# Side-chain swaps in an antibody Fv against mitochondrial thioredoxin

The target is mitochondrial thioredoxin from Endopterygota: MSITNAFSCLCFVCVQVINSDNPVIVNFHAEWCDPCKILTPKMLELLENSDEIDVAIIDVETNLDLVETFEVKAVPAVLAFRNGVVVDKFIGLVDANSIETLIDKLKRKQQQKQ

The starting Fv, with heavy (H:) and light (L:) chains each numbered sequentially, is: VH: EVKLEESGGGLVQPGGSMKLSCAASGFPFSKNWMDWVRQSPEKGLEWVAEIMSKVKNYAIHYAESVKGRFTVSRDDSKSSVYLQMNSLRAEDTGIYYCSGGLKRYWGQGTLVTVSA VL: QVVLTQSPGIMSASPGEKVTITCSASSSIQNLYWFQQKPGTSPKLWIYSTIALMSGVPARFRGSGSGTSYSLTISRMEAEDAATYYCQQDYDHRWTFGGGTKLEIK

This is the structural model for those sequences.
């Protein structure tokens, strides 16, 4: 998996989420969102050496259809998908420890699938 | 520059009807959900209704206090959201605001007075 | 449904004084907003995502809290901070507001 698979296209994100054998973490952010400026880089750092979790980074201002689709009512937001289904959702304030816990949870369930 | 402008308020008798409008500009209105919020001295700020965009099939949610009496709608071609209010009660008196853009954009409000 | 309870309802503060306004939720929530409103104007989003100041909000404001307990703090009261402050959160598409705190300058 490449951490650079983040995309701004609605069709592409939906295809990635549906077709991935890995869990997908989707991060919603905005330029006007100061907490996002800390969370997004930290999340990418935590996932930099992982080939078990896919990442998508979504700017809410240029992806309004996705914001509506997933009912993202605040930023920052983090959604976790497995097999095309939302398995976890954090809207608003999200800290790095919560993301670390989510990552560990997703990896454990992926190993069970083996 | 984002602008939201409510209109249609005024004096109405209990049991009457009134339609409010909110005209929007300066943001992608058709891709944003919109909310109506009202304010009175007795109840403060009170959420009224929400209408989502086309991708959510214009899904609508109402506060319990207005369900069955109020109808929210939108016309994306006019960048406008509407609130049809029927069977009005004294407790519906207040200033009505529309809001969008993840709560960042608010109009100046329109006053509705239901006088018994 | 979630009920937000603000305290105090009204308070006064001298210039330079520390101000704390609280907002309690009837059940755990993930996120809280704060609005500032001055007479004759619409509410202004002041603090979003519990802690983040909107553009133009002075750095003397702070938001904090988690779970059921939230606060807005002004480190040094200024005359222009006199306003009514509302906390607000979303639950299942519905907004709930606190009752408001009217902050006056002495």
């Amino acid at each position: 998996m490449s951490i650079t698979n983040a995309f701004s296209c609605l069709c592409f994100v939906c295809v990635q989420v549906i077709n991935s054998d890995n869990p997908v973490i989707v991060n919603f952010h905005a330029e006007w969102c100061d907490p996002c400026k800390i969370l997004t880089p930290k999340m990418l750092e935590l996932l930099e050496n992982s080939d078990e979790i896919d990442v998508a980074i979504i700017d809410v201002e240029t992806n309004l259809d996705l914001v509506e689709t997933f009912e993202v009512k605040a930023v920052p937001a983090v959604l976790a998908f497995r097999n095309g289904v939302v398995v976890d959702k954090f809207i608003g304030l999200v800290d790095a420890n919560s993301i670390e816990t989510l990552i560990d949870k997703l990896k454990r369930k992926q190993q069970q699938k083996q | 520059e984002v602008k939201l402008e409510e209109s249609g308020g005024g004096l109405v008798q209990p049991g009457g009807s009134m339609k409010l409008s909110c005209a929007a500009s300066g943001f992608p209105f058709s891709k944003n959900w919109m909310d109506w919020v009202r304010q009175s001295p007795e109840k403060g700020l009170e959420w009224v209704a929400e209408i989502m965009s086309k991708v959510k099939n214009y899904a609508i949610h109402y506060a319990e206090s207005v369900k069955g009496r109020f109808t929210v709608s939108r016309d994306d071609s006019k960048s406008s959201v509407y609130l049809q209010m029927n069977s009005l009660r004294a407790e519906d008196t207040g200033i009505y605001y529309c809001s969008g853009g993840l709560k960042r954009y608010w109009g100046q409000g329109t006053l509705v007075t239901v006088s018994a | 449904q979630v009920v937000l309870t603000q305290s105090p309802g009204i308070m006064s503060a001298s210039p330079g004084e520390k101000v704390t306004i609280t907002c309690s939720a009837s059940s755990s929530i993930q996120n809280l907003y704060w609005f500032q409103q001055k007479p004759g104007t619409s509410p202004k989003l002041w603090i979003y995502s519990t802690i983040a100041l909107m553009s133009g909000v002075p750095a003397r404001f702070r938001g904090s809290g988690s779970g059921t307990s939230y606060s807005l703090t002004i480190s040094r009261m200024e005359a222009e901070d006199a306003a009514t402050y509302y906390c607000q959160q979303d639950y299942d598409h519905r907004w709930t507001f606190g009752g408001g705190t009217k902050l006056e300058i002495k």

All structures and binding outcomes here are computed predictions, and none has been measured.

## 1. L:D90→E

When L:D90→E is introduced into the starting Fv, predicted binding improves greatly. The aspartate in CDR-L3 only grazes target K73 (target residues carry no prefix). Glutamate, one methylene longer, lies against this lysine and forms a salt bridge, so extra reach probably explains the gain. L:H93 also acquires a hydrogen bond to K73, while CDR-L2 gives up contacts with V75 and L93. This design becomes the running best.

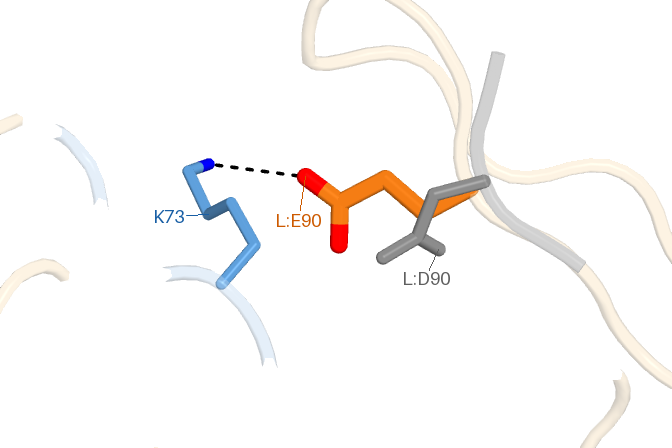
L:D90→E beside target K73, with the old side chain in gray, the new one in orange and the target in blue. Dashes in these pictures mark polar contacts in a single prediction; some don't hold up in repeat predictions, and the text doesn't count them.

## 2. H:M52→K

H:M52→K sharply weakens predicted binding. The methionine in CDR-H2 lies at the fringe of E68 and E71, where a positive charge might seem welcome, yet the lysine design cannot be placed reliably on the target. Repulsion from nearby K73 is one possible cause.

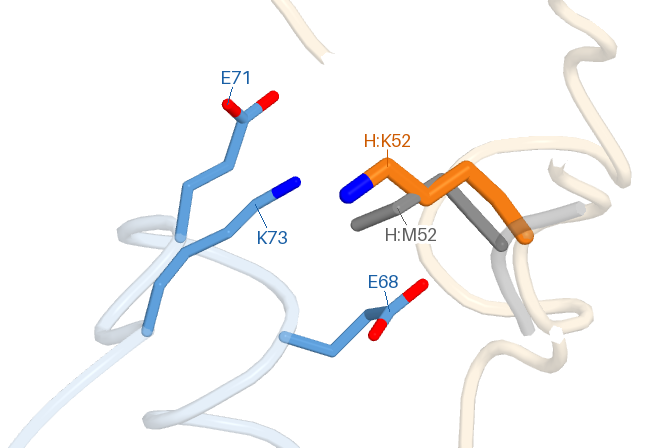
H:M52→K with target E68, E71 and K73.

## 3. H:M52→R

Relative to the running best, H:M52→R is predicted to strongly disfavor complex formation. Again no dependable bound structure emerges, so the new contacts are unknown. The two basic swaps together suggest that neighboring acids do not suffice to make this a good site for a cation.

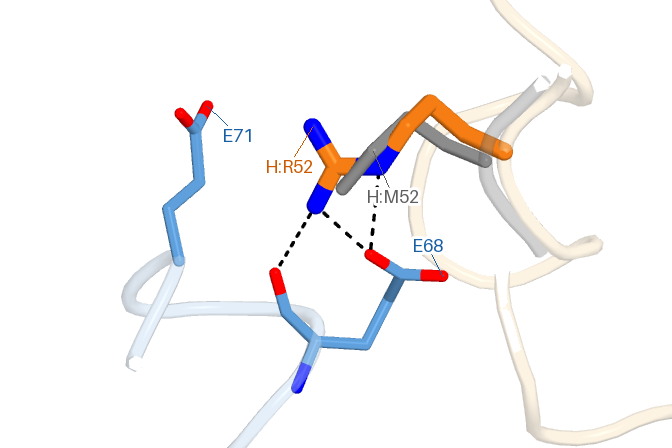
H:M52→R with target E68 and E71.

## 4. H:M52→N

Modelling H:M52→N suggests poorer binding. Asparagine keeps a faint contact with E68 but no longer reaches E71, and the hydrogen bond from L:H93 to K73 disappears. Since this swap is neutral, methionine's length or nonpolar character may matter as well as its lack of charge. Methionine stays.

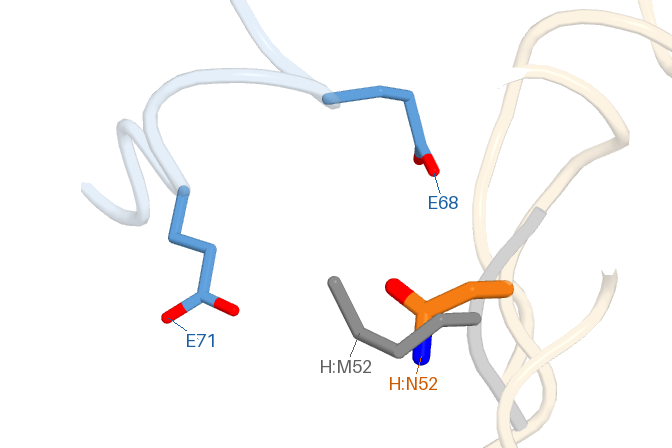
H:M52→N with target E68 and E71.

## 5. L:Y48→E

If L:Y48→E is made, binding is expected to be poorer. This framework tyrosine rests against W32, C33 and P35 and hydrogen-bonds to the backbone of W32 and D34. Glutamate merely brushes W32, A74 and V75. Its neighbor L:S49 gains contacts with V75 and G92, but these apparently cannot replace a ring fitted to a largely nonpolar patch, and the swap is dropped.

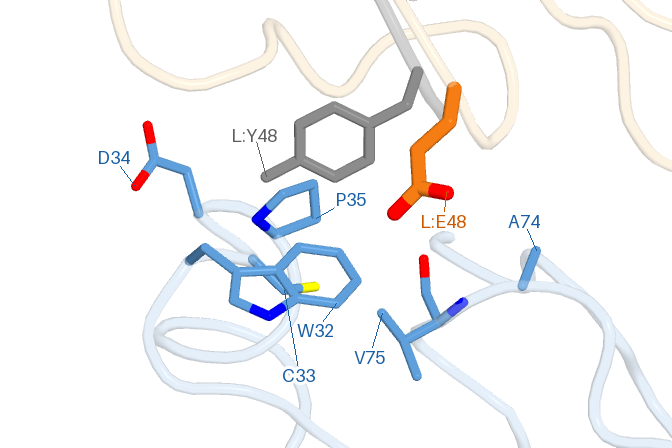
L:Y48→E with target W32, C33, D34, P35, A74 and V75.

## 6. L:H93→E

When L:H93→E is introduced into the running best, predicted binding is much weakened. The histidine in CDR-L3 sits against E71 and hydrogen-bonds to both E71 and K73. The glutamate design yields no trustworthy arrangement of the complex, plausibly because it removes the ring and sets one carboxylate against another.

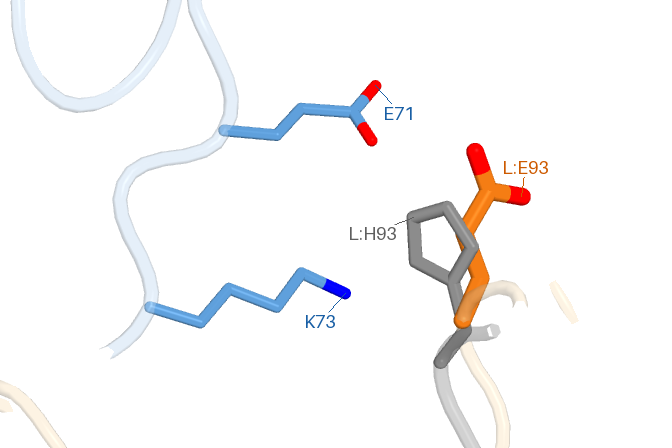
L:H93→E with target E71 and K73.

## 7. H:E50→W

H:E50→W severely weakens computed binding. This CDR-H2 glutamate forms a salt bridge with K73, the lysine also held by L:E90. Tryptophan removes the charge and adds considerable bulk. Either could be responsible, and the modelled complex is too uncertain to separate them. The running best still carries only L:D90→E.

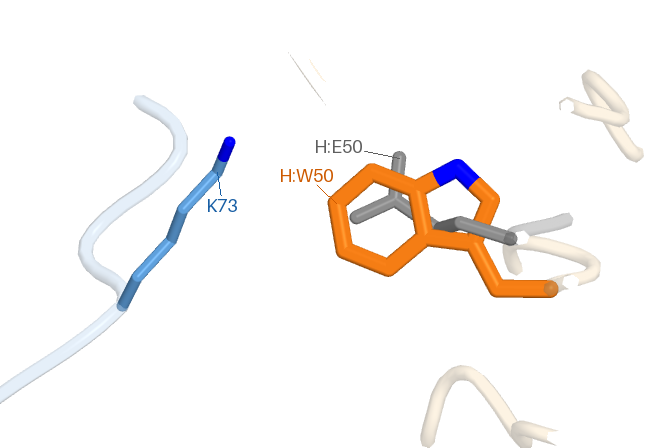
H:E50→W with target K73.

## 8. H:K103→E

Relative to the running best, H:K103→E is predicted to favor complex formation. The lysine in CDR-H3 makes marginal contact with K73, whereas glutamate settles against W32. H:L102 now reaches V60 and A74, and H:M52 meets K73. In exchange, H:R104 loses W32 and its salt bridge with E61, and L:Y33 loses a hydrogen bond to the K73 backbone. Removing a positive charge near K73 may let the loop fit more closely. The swap is carried forward.

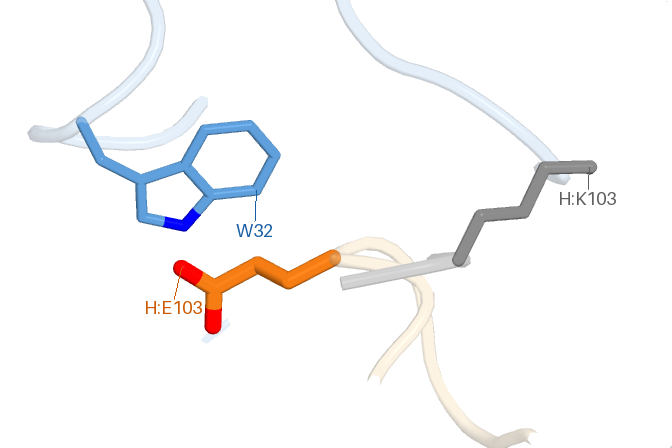
H:K103→E with target W32, the old binder laid onto the new pose.

## 9. H:M52→K with H:E103 present

Modelling H:M52→K in this new background suggests poorer binding. Methionine now lies against K73, and the lysine replacing it forms a salt bridge with E68 but brings its charge close to K73. H:K56 and L:H93 also lose contacts. The result supports the inference that a new salt bridge here does not repay the cost of crowding the target's lysine.

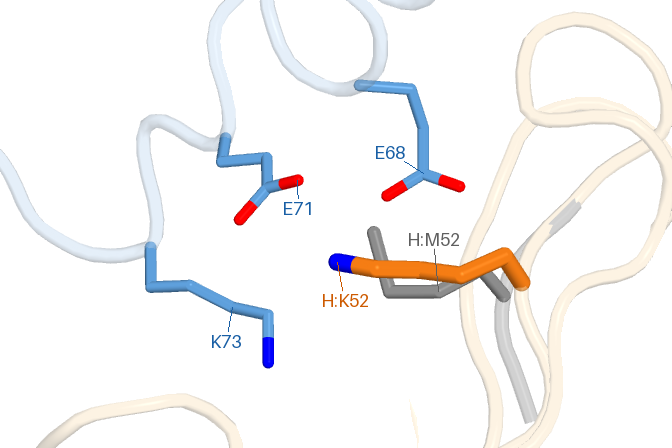
H:M52→K with target E68, E71 and K73.

## 10. H:K31→Q, H:S53→Y and L:I51→F

If H:K31→Q, H:S53→Y and L:I51→F are made together, binding is expected to be far poorer. In the running best, H:K31 in CDR-H1 contacts L64 and pairs with D65, H:S53 in CDR-H2 hydrogen-bonds to E68, and L:I51 in CDR-L2 touches L93. The new design has no reliable placement. A lost salt bridge or crowding by either new ring could contribute, but no single swap can be blamed.

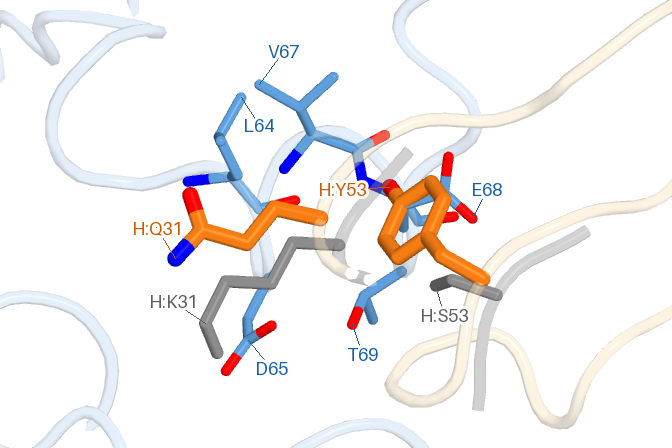
H:S53→Y and H:K31→Q laid onto the earlier design's pose, with target L64, D65, V67, E68 and T69.

## 11. H:N32→Q, H:S53→K and L:N31→R

When H:N32→Q, H:S53→K and L:N31→R are introduced, predicted binding falls steeply. Beforehand, H:N32 in CDR-H1 skims L64 and E68, H:S53 bonds to E68, and L:N31 in CDR-L1 lies against G92. All three swaps lengthen a side chain and may overfill the interface, though no credible complex is available to check this. Both designs that replace H:S53 fare badly, but neither isolates it.

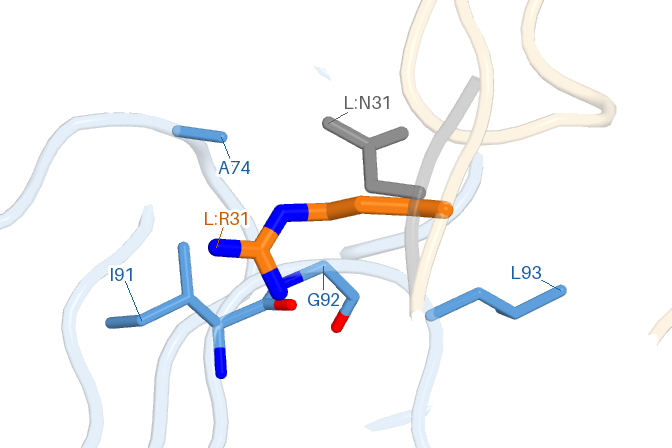
L:N31→R laid onto the earlier design's pose, with target A74, I91, G92 and L93.

## 12. H:E50→T, L:Y33→F and L:Y48→W

Combining H:E50→T, L:Y33→F and L:Y48→W greatly weakens predicted binding. Threonine loses the salt bridge with K73 and finds no lasting contact. Phenylalanine in CDR-L1 stays as loosely associated with K73 and A74 as the tyrosine it replaces. Tryptophan keeps W32 and C33 and adds A74 and V75, but gives up P35 and the hydrogen bonds to the target backbone. The missing salt bridge is a reasonable suspect, consistent with design 7, although the effects cannot be separated.

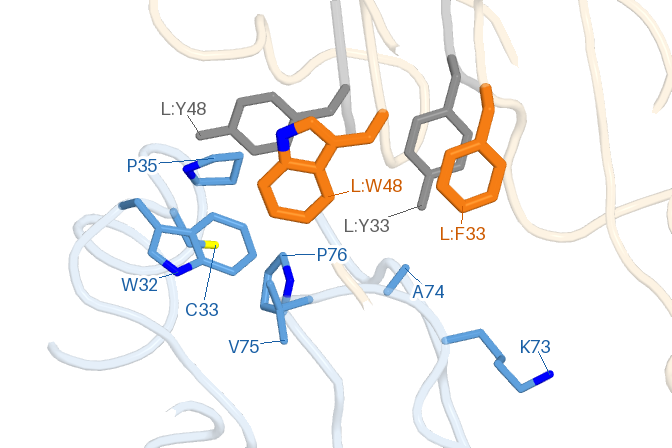
L:Y48→W and L:Y33→F with target W32, C33, P35, K73, A74, V75 and P76.

## 13. L:Y48→V

Relative to the running best, L:Y48→V is predicted to disfavor complex formation. Of tyrosine's contacts from W32 to P35, valine retains only a light touch on W32. The salt bridge between L:E90 and K73 is also lost, and H:E103 approaches the like-charged E61. Hydrophobicity alone seems insufficient here without the reach to cover the patch.

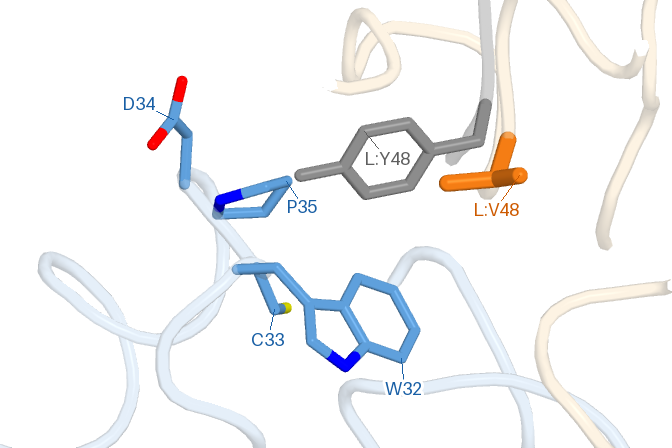
L:Y48→V with target W32, C33, D34 and P35.

## 14. L:H93→Q

Modelling L:H93→Q suggests much poorer binding. Glutamine preserves a hydrogen bond to E71 but loses histidine's close fit against that residue and its bond to K73, while H:K56 releases the T69 backbone. Together with design 6, this hints that the ring itself matters, although the contact changes do not fully explain so large a drop.

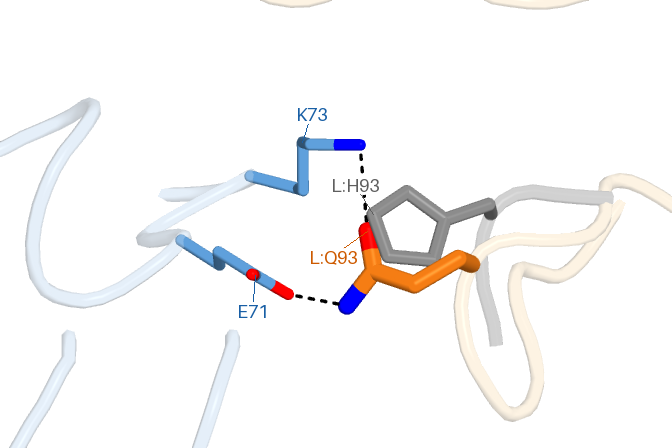
L:H93→Q with target E71 and K73.

## 15. L:Y33→F, L:Y48→S and L:S49→L

If L:Y33→F, L:Y48→S and L:S49→L are made, binding is expected to be poorer. L:F33 closes onto A74, and L:L49 in CDR-L2 replaces glancing contacts with firmer ones on A74, V75, I91 and G92. L:S48, however, leaves the stretch from W32 to P35 and only brushes A74. That loss may outweigh the added packing, in line with the single swaps at this position. Design 8 remains the running best.

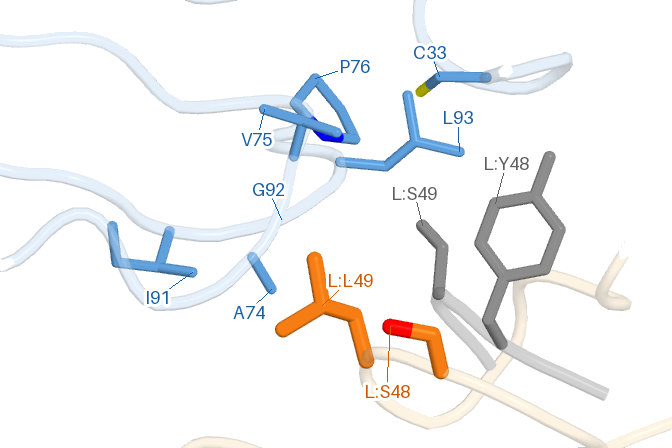
L:S49→L and L:Y48→S with target C33, A74, V75, P76, I91, G92 and L93.

## 16. L:Y33→F, L:Y48→F and L:A52→G

When L:Y33→F, L:Y48→F and L:A52→G are introduced, predicted binding improves, and all three are kept. L:F48 covers W32, C33 and P35 without tyrosine's hydrogen bonds, L:F33 rests on A74, and L:G52 in CDR-L2 has less contact with P35 than alanine does. H:R104, L:N31 and L:S49 gain hydrogen bonds to the backbone of K73, I91 and V75, respectively, while H:V55 leaves D65 and L:H93 loses its bond to K73.

No swap can take the credit alone, and the same three new bonds appear in design 12, which fares much worse. The comparison does suggest that a six-membered ring at L:48 matters more than its hydroxyl.

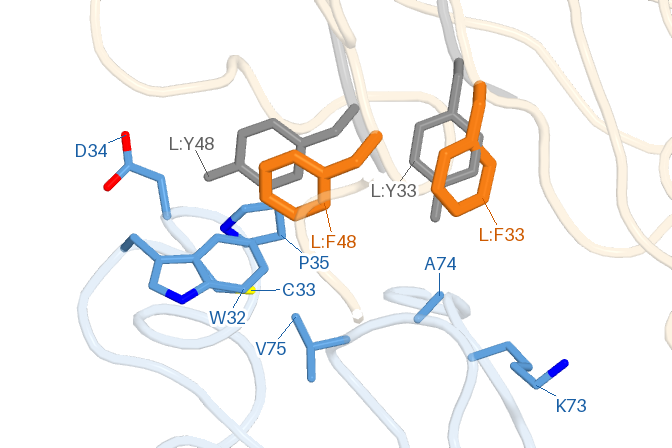
L:Y48→F and L:Y33→F with target W32, C33, D34, P35, K73, A74 and V75.

## The resulting Fv and the target's preferences

Design 16 is the best overall and is predicted to bind far better than the starting Fv. It carries H:K103→E, L:Y33→F, L:Y48→F, L:A52→G and L:D90→E.

Its sequence is: VH: EVKLEESGGGLVQPGGSMKLSCAASGFPFSKNWMDWVRQSPEKGLEWVAEIMSKVKNYAIHYAESVKGRFTVSRDDSKSSVYLQMNSLRAEDTGIYYCSGGLERYWGQGTLVTVSA VL: QVVLTQSPGIMSASPGEKVTITCSASSSIQNLFWFQQKPGTSPKLWIFSTIGLMSGVPARFRGSGSGTSYSLTISRMEAEDAATYYCQQEYDHRWTFGGGTKLEIK

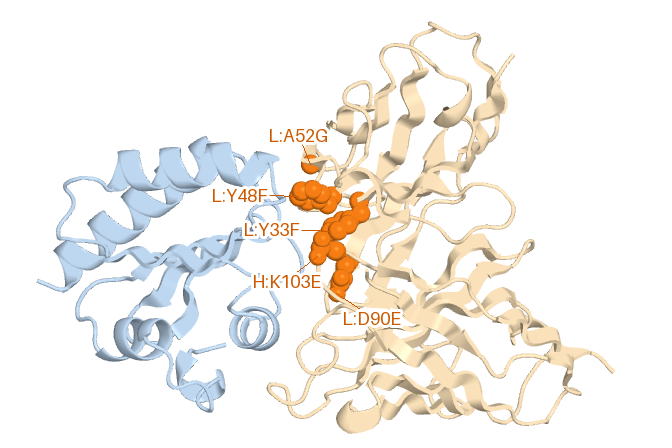
The whole final complex, with the target in pale blue, the binder in pale orange and the side chains that differ from the start as orange spheres.

The predictions favor an acidic setting for target K73, with salt bridges from glutamates at H:50 and L:90. Nearby, they prefer glutamate to lysine at H:103, methionine at H:52, and histidine against E71 at L:93. On the patch formed by W32, C33 and P35, they favor phenylalanine or tyrosine at L:48, a framework position.

The modelled interface also retains H:K31 paired with D65, H:K56 paired with E71, H:W33 and the small H:S53 against E68, and H:L102 on a nonpolar surface that includes V60 and A74. None of these is tested alone, so their requirements are less certain.

The predictions argue against adding positive charge beside K73, removing either of its acidic partners, replacing L:H93 with glutamate or glutamine, or putting a small or acidic residue at L:48. More tentatively, they also discourage enlarging several closely fitted side chains at once.